Side-chain choices in a minibinder for a DUF3764 protein

The site on this bacterial DUF3764 domain-containing protein poses a problem of mixed chemistry. Its helices and strands present flexible, oily methionines close to charged glutamates, so a binder has to cover nonpolar surface while leaving the charges with water or a suitable partner.

Target sequence: MRLLMNAELSKTYADWKKVYDGHKWARDEANMKEILVGWCEEDQRIHVCFEVESMEVMEKFMEKHAEVIASSGHKQETTVVKILSDS

Starting minibinder, 91 residues: SDVERFERNREAVLRVLEAMEYILSRRPEPRPGAERQIRDIRRMVRRLDRYVERARRAGIDLAEPRTMRRIKRAMTRIQENAFALMFNYMF

Predicted complex (target, then binder):
């Protein structure tokens, strides 16, 4: 599945990106593949596009890594997700 | 088949909702926003189930392109809301 996510941060993008980059090993373990990561100045949100095998894989990843995600400054309650077609 | 994929995706959403309801029930304080999101997603699933049931009773092949397109759109919206719920809920 290809997901396009956006959310607010409680920290700077640079601080968030440092945590995000340091967490690549976890995404690799879950076979999650980054397509795009960036900060949008217009809406003041991160925008992340990635692939994940299933909703269950995403659930398990979030349950396992909830503290890291929270510590990154990702304001989880602001998250919007769209599913993208790849064909 | 597309019908089989719809059924698998529907089941996956329901399992995620059950897991979320269980986690929420264990919290010392209620999360009204999360509870409302879960109810909204369950309502969307029920609405889709009623549409599918009516189509089957009318003898409509669910694999028919217009019917399947509507099912896919509704299922995608349900899944997007379930993903957002997981993000909102897991901190």
């Amino acid at each position: 599945m290809r997901l396009l996510m956006n959310a607010e941060l409680s920290k700077t993008y640079a601080d968030w990106k440092k945590v995000y980059d340091g967490h690549k090993w976890a995404r690799d373990e879950a076979n999650m593949k980054e397509i795009l990561v960036g900060w949008c100045e217009e809406d003041q949100r991160i925008h992340v596009c990635f692939e994940v095998e299933s909703m269950e894989v995403m659930e398990k990843f979030m349950e396992k890594h909830a503290e890291v995600i929270a510590s990154s400054g990702h304001k989880q309650e602001t998250t919007v997700v769209k599913i993208l077609s790849d064909s | 088949s597309d019908v089989e994929r719809f059924e698998r995706n529907r089941e996956a959403v329901l399992r995620v909702l059950e897991a979320m309801e269980y986690i929420l029930s264990r919290r010392p304080e209620p999360r009204p926003g999360a509870e409302r999101q879960i109810r909204d997603i369950r309502r969307m699933v029920r609405r889709l189930d009623r549409y599918v049931e009516r189509a089957r009773r009318a003898g409509i092949d669910l694999a028919e392109p217009r019917t399947m397109r509507r099912i896919k759109r509704a299922m995608t919206r349900i899944q997007e809301n379930a993903f957002a719920l997981m993000f909102n809920y897991m901190f």

The structures and binding effects described here, however plausible, were computed and not measured. Each candidate was made by editing the parent sequence, meaning the best binder up to that point, and was compared with it.

Predicted binding after M86->S was worse than that of the parent sequence. In the binder's third helix, M86 had rested against target M55, E59 and M62. The candidate could not be placed reliably, but serine is probably too short and polar to cover that patch.

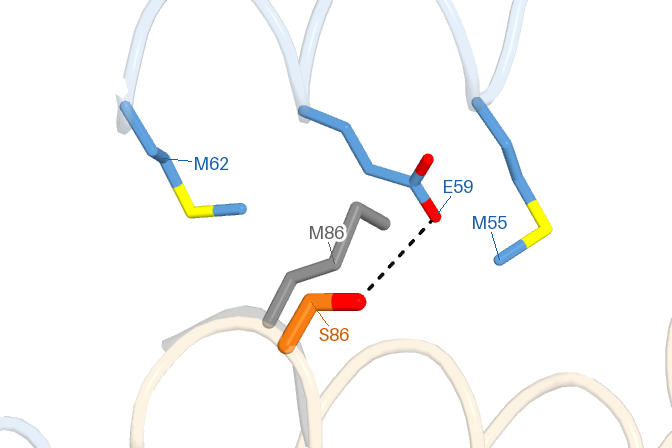
M86->S beside target M55, E59 and M62, with the old side chain in gray, the new one in orange and target residues in blue. Only one of the repeated predictions is pictured each time, with dashes for its possible hydrogen bonds; the text follows the consensus of the predictions, so the two can differ.

Following F87->H, the target was predicted to be bound far less well. Binder F87, also in the third helix, had contacted target M5, M58, M62, H74, T79 and V81. No dependable binding mode emerged, suggesting that histidine's smaller, polar ring suited these largely nonpolar surroundings poorly.

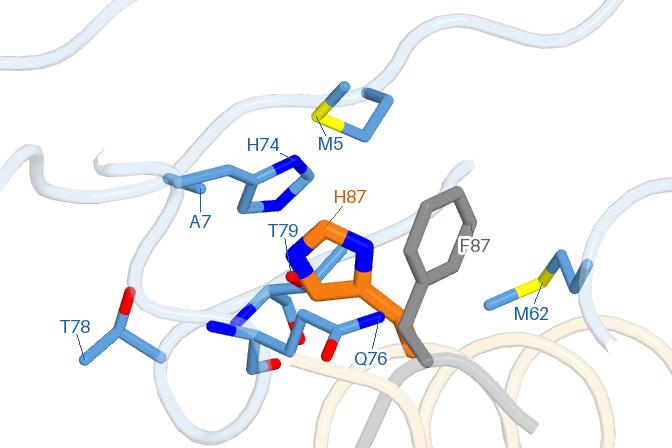
F87->H laid onto the parent's pose, near target M5, M62, H74 and T79.

For F83->H + F91->Y, binding was expected to be far weaker. Binder F83 had sat among target M1, L3, M55, M58, V81 and I83, while the terminal F91 touched target Q76. Polarity in that hydrophobic cluster was a likely cost, though with two edits and no reliable structure the cause stayed open.

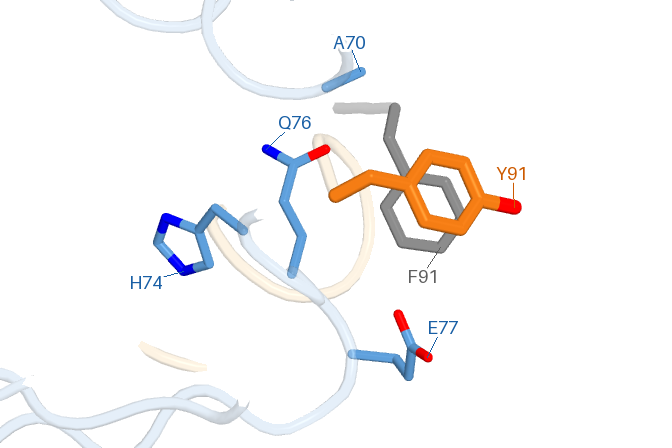
F91->Y laid onto the parent's pose, near target A70, H74, Q76 and E77.

Under E80->H + F87->L, modelled binding was far worse. Binder E80, in the third helix, had formed a salt bridge with target K82 and a hydrogen bond to the backbone of target I83. Histidine lacks the negative charge, and leucine lacks phenylalanine's broad face. Either could have mattered, and the new arrangement was uncertain.

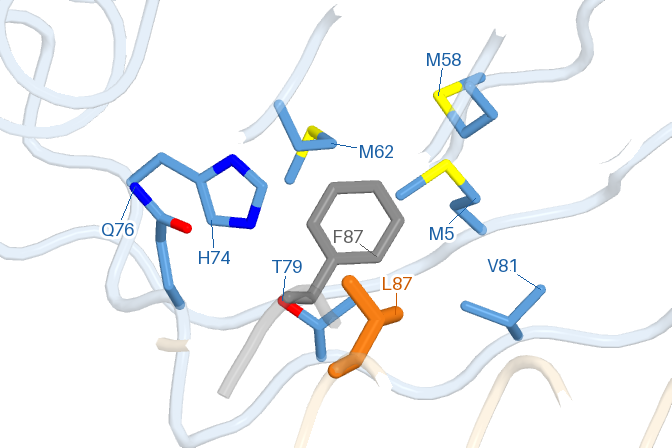
F87->L with target M5, M58, M62, T79 and V81.

In the presence of F83->D + F91->S, predicted binding appeared greatly diminished. Both rings were gone, and no convincing complex formed. Aspartate would bring a charge among target L3, M58 and I83, where shedding its water should be expensive, although its effect was not separated from serine's.

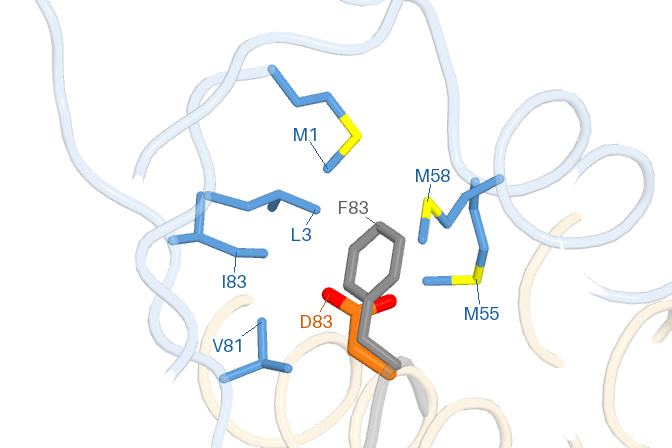
F83->D laid onto the parent's pose, among target M1, L3, M55, M58, V81 and I83.

R15->A + F87->K greatly impaired computed binding. Alanine removed the first-helix arginine that had paired with target E56, and lysine put a charge where a ring had met target methionines. Both were plausible penalties, but the binder's placement was too doubtful to tell them apart.

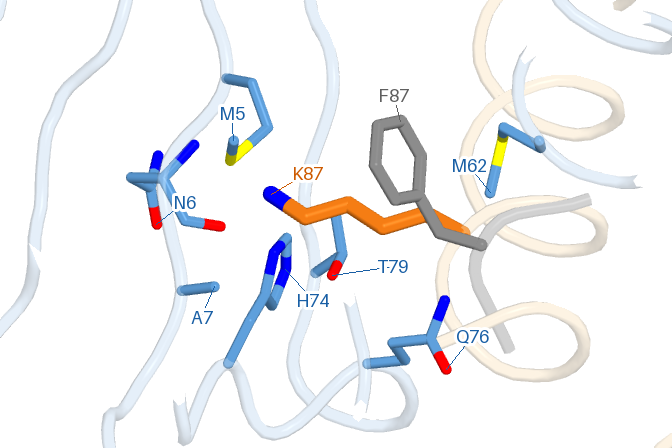
F87->K laid onto the parent's pose, near target M5, M62, H74 and T79.

Binding after E80->I was predicted to be far worse than that of the parent sequence. An isoleucine side chain can neither pair with target K82 nor hydrogen-bond to the backbone of target I83. No trustworthy structure resulted, but this single edit suggested that glutamate's polar contacts with the strand mattered.

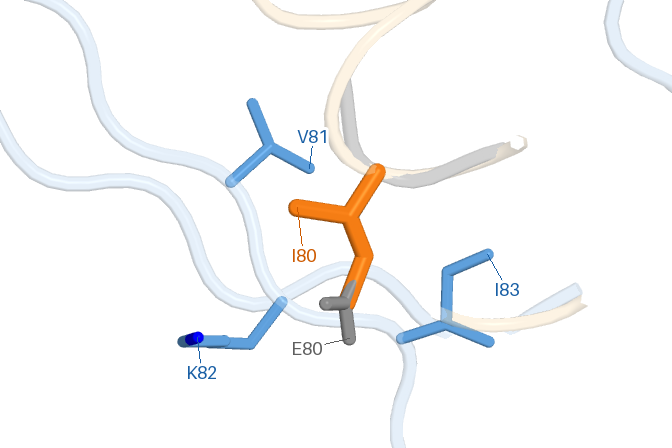
E80->I laid onto the parent's pose, beside target V81, K82 and I83.

Following Q79->E + E80->D, the target was expected to be bound less well. Binder Q79 had lain against target M55 and I83, unpromising neighbours for a new charge. Aspartate kept the charge at binder position 80 but with one carbon less of reach. Without a settled pose, both explanations remained inferences.

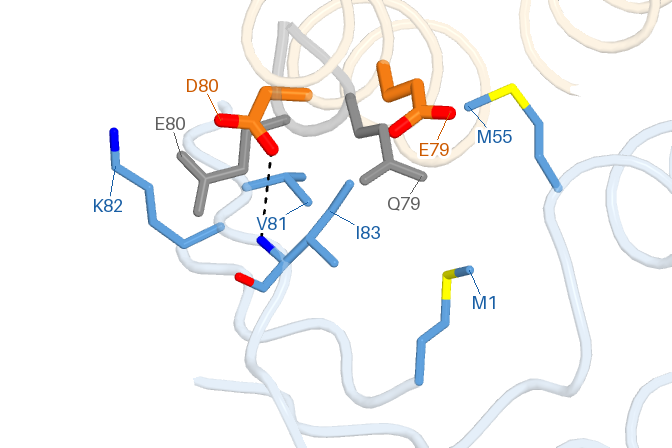
Q79->E + E80->D with target M1, M55, V81, K82 and I83.

For F83->H + F87->W, predicted binding was far weaker than the parent's. Both positions stayed aromatic, yet the binder found no clear seat. The target surface around M58, which both phenylalanines had touched, may be sensitive to ring polarity, ring size or both.

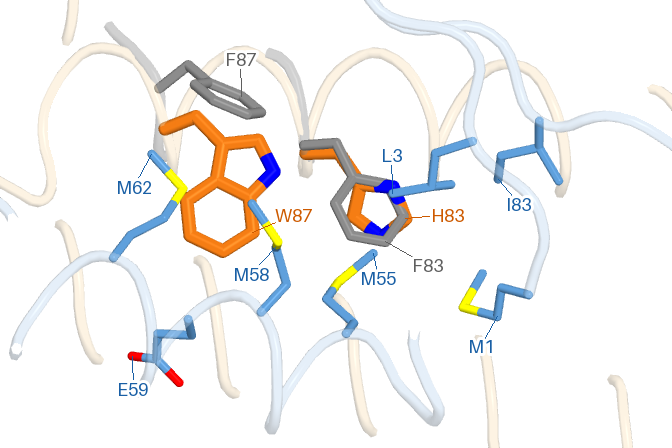
F83->H + F87->W laid onto the parent's pose, near target L3, M55, M58 and M62.

Under M20->G, modelled binding was better, and this candidate became the parent sequence. Neither residue at this first-helix position made lasting contact with the target, and elsewhere binder F87 lost its contact with target V81. The contacts did not explain the gain.

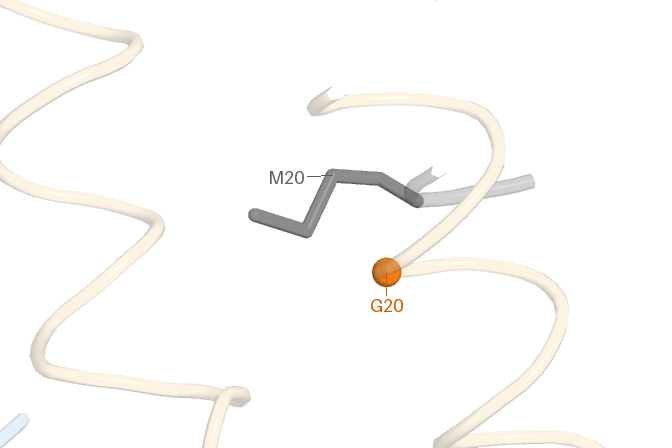
M20->G, with no target residue close enough to be drawn.

In the presence of A12->V + R26->L, predicted binding appeared greatly enhanced, and both first-helix edits were carried forward. Binder A12 had only grazed target M55, whereas valine settled against target M55 and E56. Binder R26 had lacked a steady partner, whereas leucine reached target A66, E67 and A70.

The binder also shifted. Its R15 gained a salt bridge with target E59, and its V16 met the same residue, while its Q79, M86 and F87 gave up contacts with target I83, E59 and M62, respectively. Better packing along the first helix probably outweighed those losses, though neither edit could be credited alone.

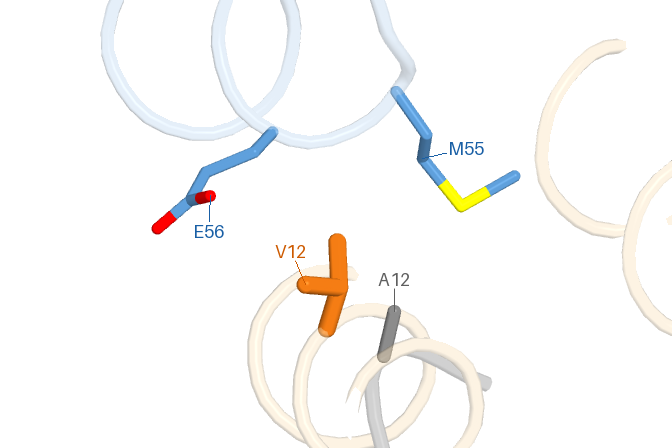
A12->V beside target M55 and E56.

F87->Y + F91->D severely weakened computed binding. In the new parent sequence, F87 lay against target M5, F50 and T79, and F91 against target Y20, R27, M32 and F50. An added hydroxyl at one position or a carboxylate at the other could have disrupted this packing, but no reliable complex was available to show how.

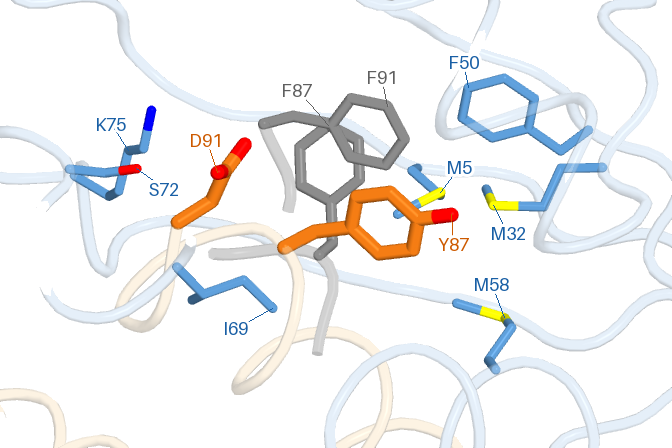
F87->Y + F91->D laid onto the parent's pose, near target M5, M32, F50 and M58.

Predicted binding after V12->H was far worse than that of the parent sequence. Histidine kept valine's contacts with target M55 and E56 and even added a hydrogen bond to target E59. However, the binder moved, its R15 lost the salt bridge to that glutamate, and its V16 left target M55. The larger side chain seemed to cost its neighbours more than the new bond repaid.

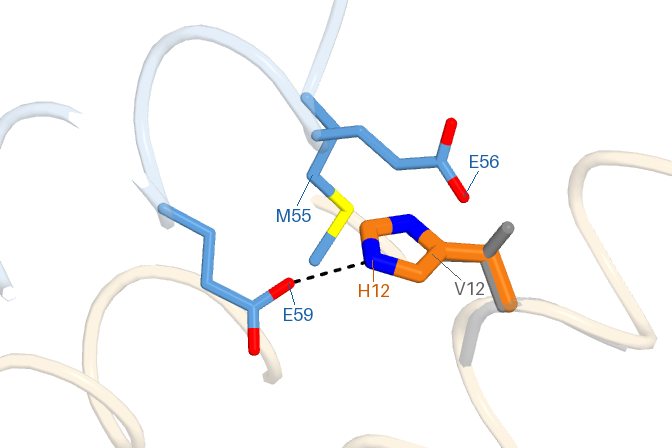
V12->H beside target M55, E56 and E59, with the parent laid onto the new pose.

Following R31->K + F83->Q, the target was predicted to be bound far more weakly. In a binder loop, R31 had hydrogen-bonded to the backbone of target K75 and paired with target E77. Lysine keeps the charge but offers fewer hydrogen bonds, while glutamine would put an amide into the target's hydrophobic cluster. Either might have contributed, and the bound geometry was unresolved.

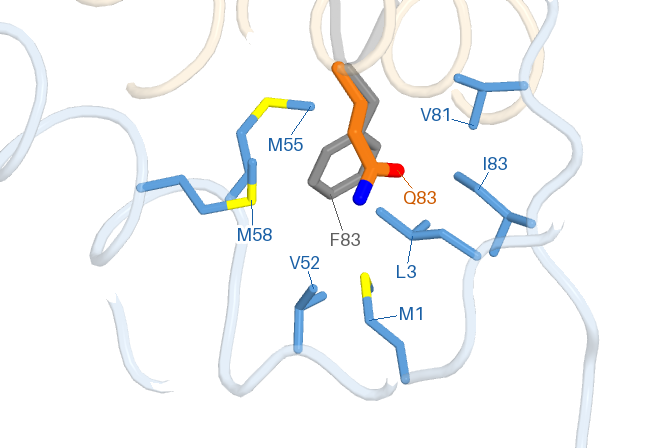
F83->Q laid onto the parent's pose, among target L3, V52, M55, M58 and I83.

For V12->F + Y89->V, binding was expected to be far weaker. Phenylalanine extended the contacts of binder position 12 to target E59, while valine in the third helix lost tyrosine's hold on target M62 and I69. As with histidine, the binder shifted, parting its R15 from target E59 and its V16 from target M55. That repetition hinted at excess bulk at position 12, though losing Y89 may also have hurt.

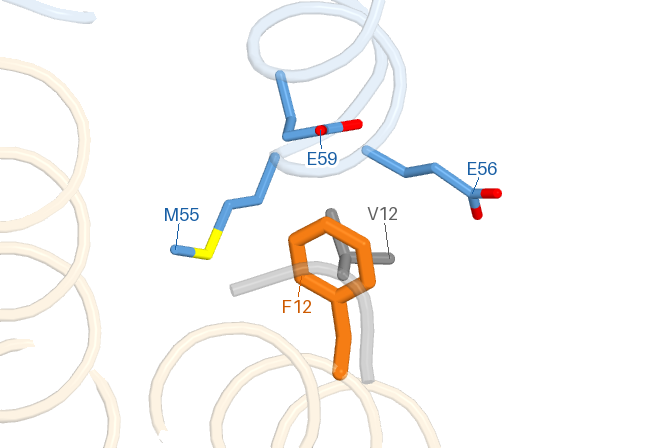
V12->F beside target M55, E56 and E59.

Under T76->G + F83->D, modelled binding was far worse. Binder T76 had merely brushed target I83, but glycine could loosen the third helix. Aspartate again offered a charge to a nonpolar cluster, a likely liability, although the edits were not separated and no credible pose emerged.

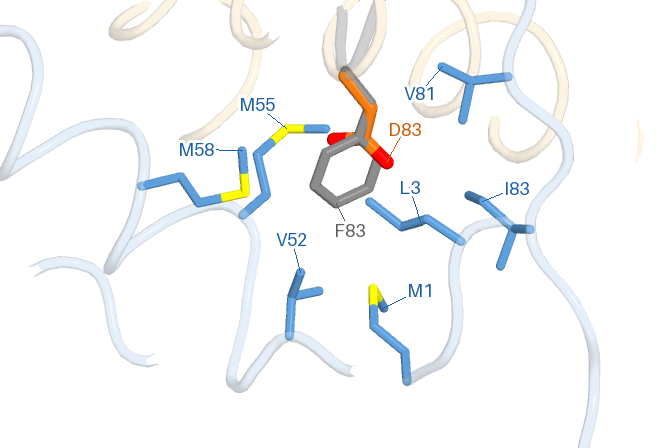
F83->D laid onto the parent's pose, among target L3, V52, M55, M58 and V81.

In the presence of A19->V + R27->S, predicted binding appeared enhanced, and the pair joined the parent sequence. In the first helix, A19 had touched only target M62, while valine also reached target E59 and E63. In the following loop, serine gave up arginine's hydrogen bonds to the backbone of target A70 and S72. Binder L26 lost contact with target A70, but binder R31 gained bonds to the backbone of target I69 and A70. Fuller packing, the new loop contacts or both may have helped.

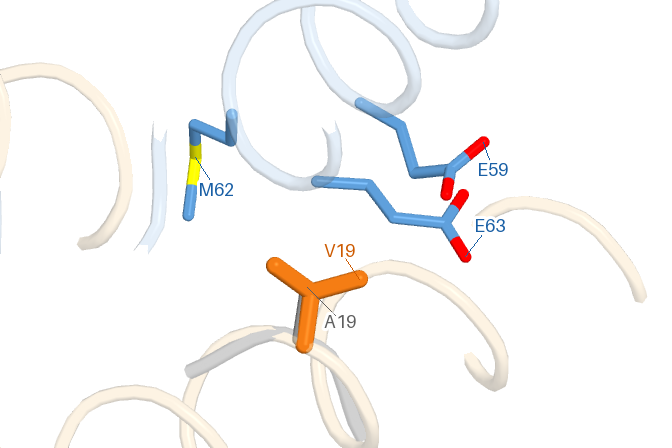
A19->V beside target E59, M62 and E63.

V19->N + M86->L impaired computed binding. Asparagine only skimmed target E59, and leucine touched target M58 and E59 where methionine had spanned target M55, M58 and M62. The binder shifted, gaining some contacts and losing others. Poorer coverage of the target's methionines, through either edit, was a reasonable explanation.

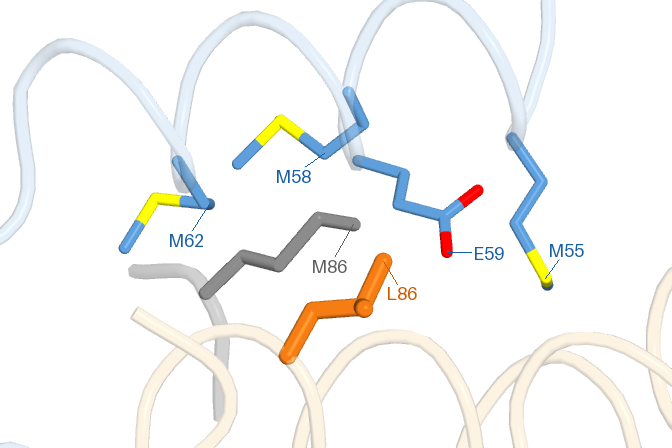
M86->L with target M55, M58, E59 and M62.

Binding after Y22->M + A84->R was predicted to be far worse than that of the parent sequence. Methionine lost the first-helix tyrosine's contact with target A66. In the third helix, alanine had fitted against target T79, whereas arginine made only glancing contact with target T79 and V81. The binder moved, pulling its V16 off target M55 and its V19 off target E59, perhaps because of the missing ring or arginine's bulk.

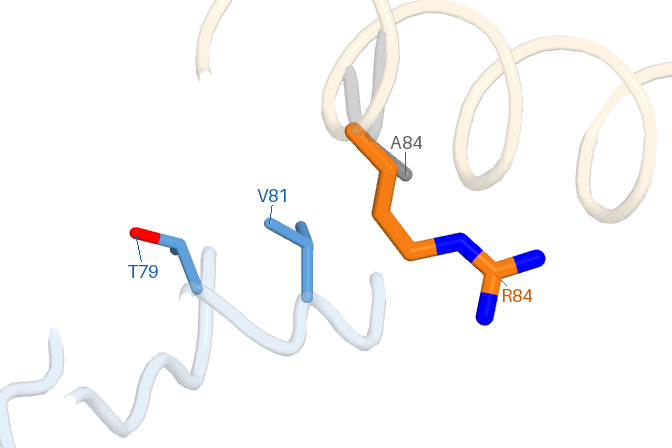
A84->R beside target T79 and V81, with the parent laid onto the new pose.

The best design overall carried A12->V + A19->V + M20->G + R26->L + R27->S. It was predicted to bind far better than the starting sequence, and its interface was modelled with confidence.

Final sequence: SDVERFERNREVVLRVLEVGEYILSLSPEPRPGAERQIRDIRRMVRRLDRYVERARRAGIDLAEPRTMRRIKRAMTRIQENAFALMFNYMF

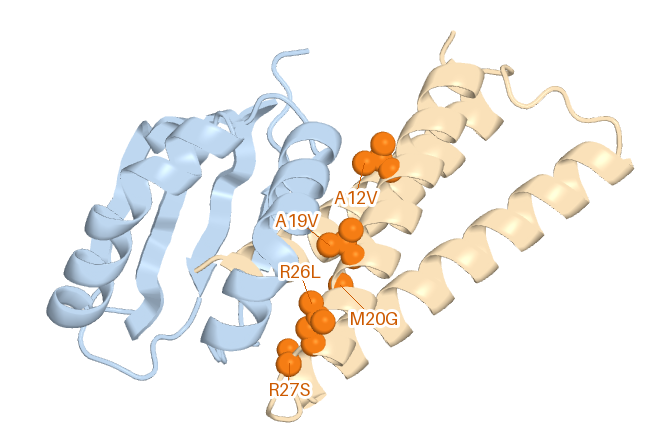
The whole final complex, with the target in pale blue, the binder in pale orange and side chains that differ from the start as orange spheres.

For this target, the predictions favor a hydrophobic core on the binder's third helix and tail: F83 in the cluster around target L3, M55 and I83, M86 across the target's methionines, F87 against target M5 and F50, and F91 near target Y20 and M32. Along the first helix, they favor moderately sized nonpolar side chains, with valine at 12 and 19 and leucine at 26, plus glycine at 20 for reasons unexplained. Polar contacts complete the modelled interface, with binder E80 at the backbone of target I83, binder R15 pairing with target E56 and E59, and binder R31 at the backbone of target I69 and A70.

The predictions argue against polar or charged replacements in the core, losing glutamate at binder position 80, and bulky rings at 12. The evidence is most direct at binder positions 12, 20, 80, 86 and 87, which were edited alone. The other preferences, including keeping the tyrosines at 22 and 89 and a small residue at 84, rest on paired edits and are more tentative.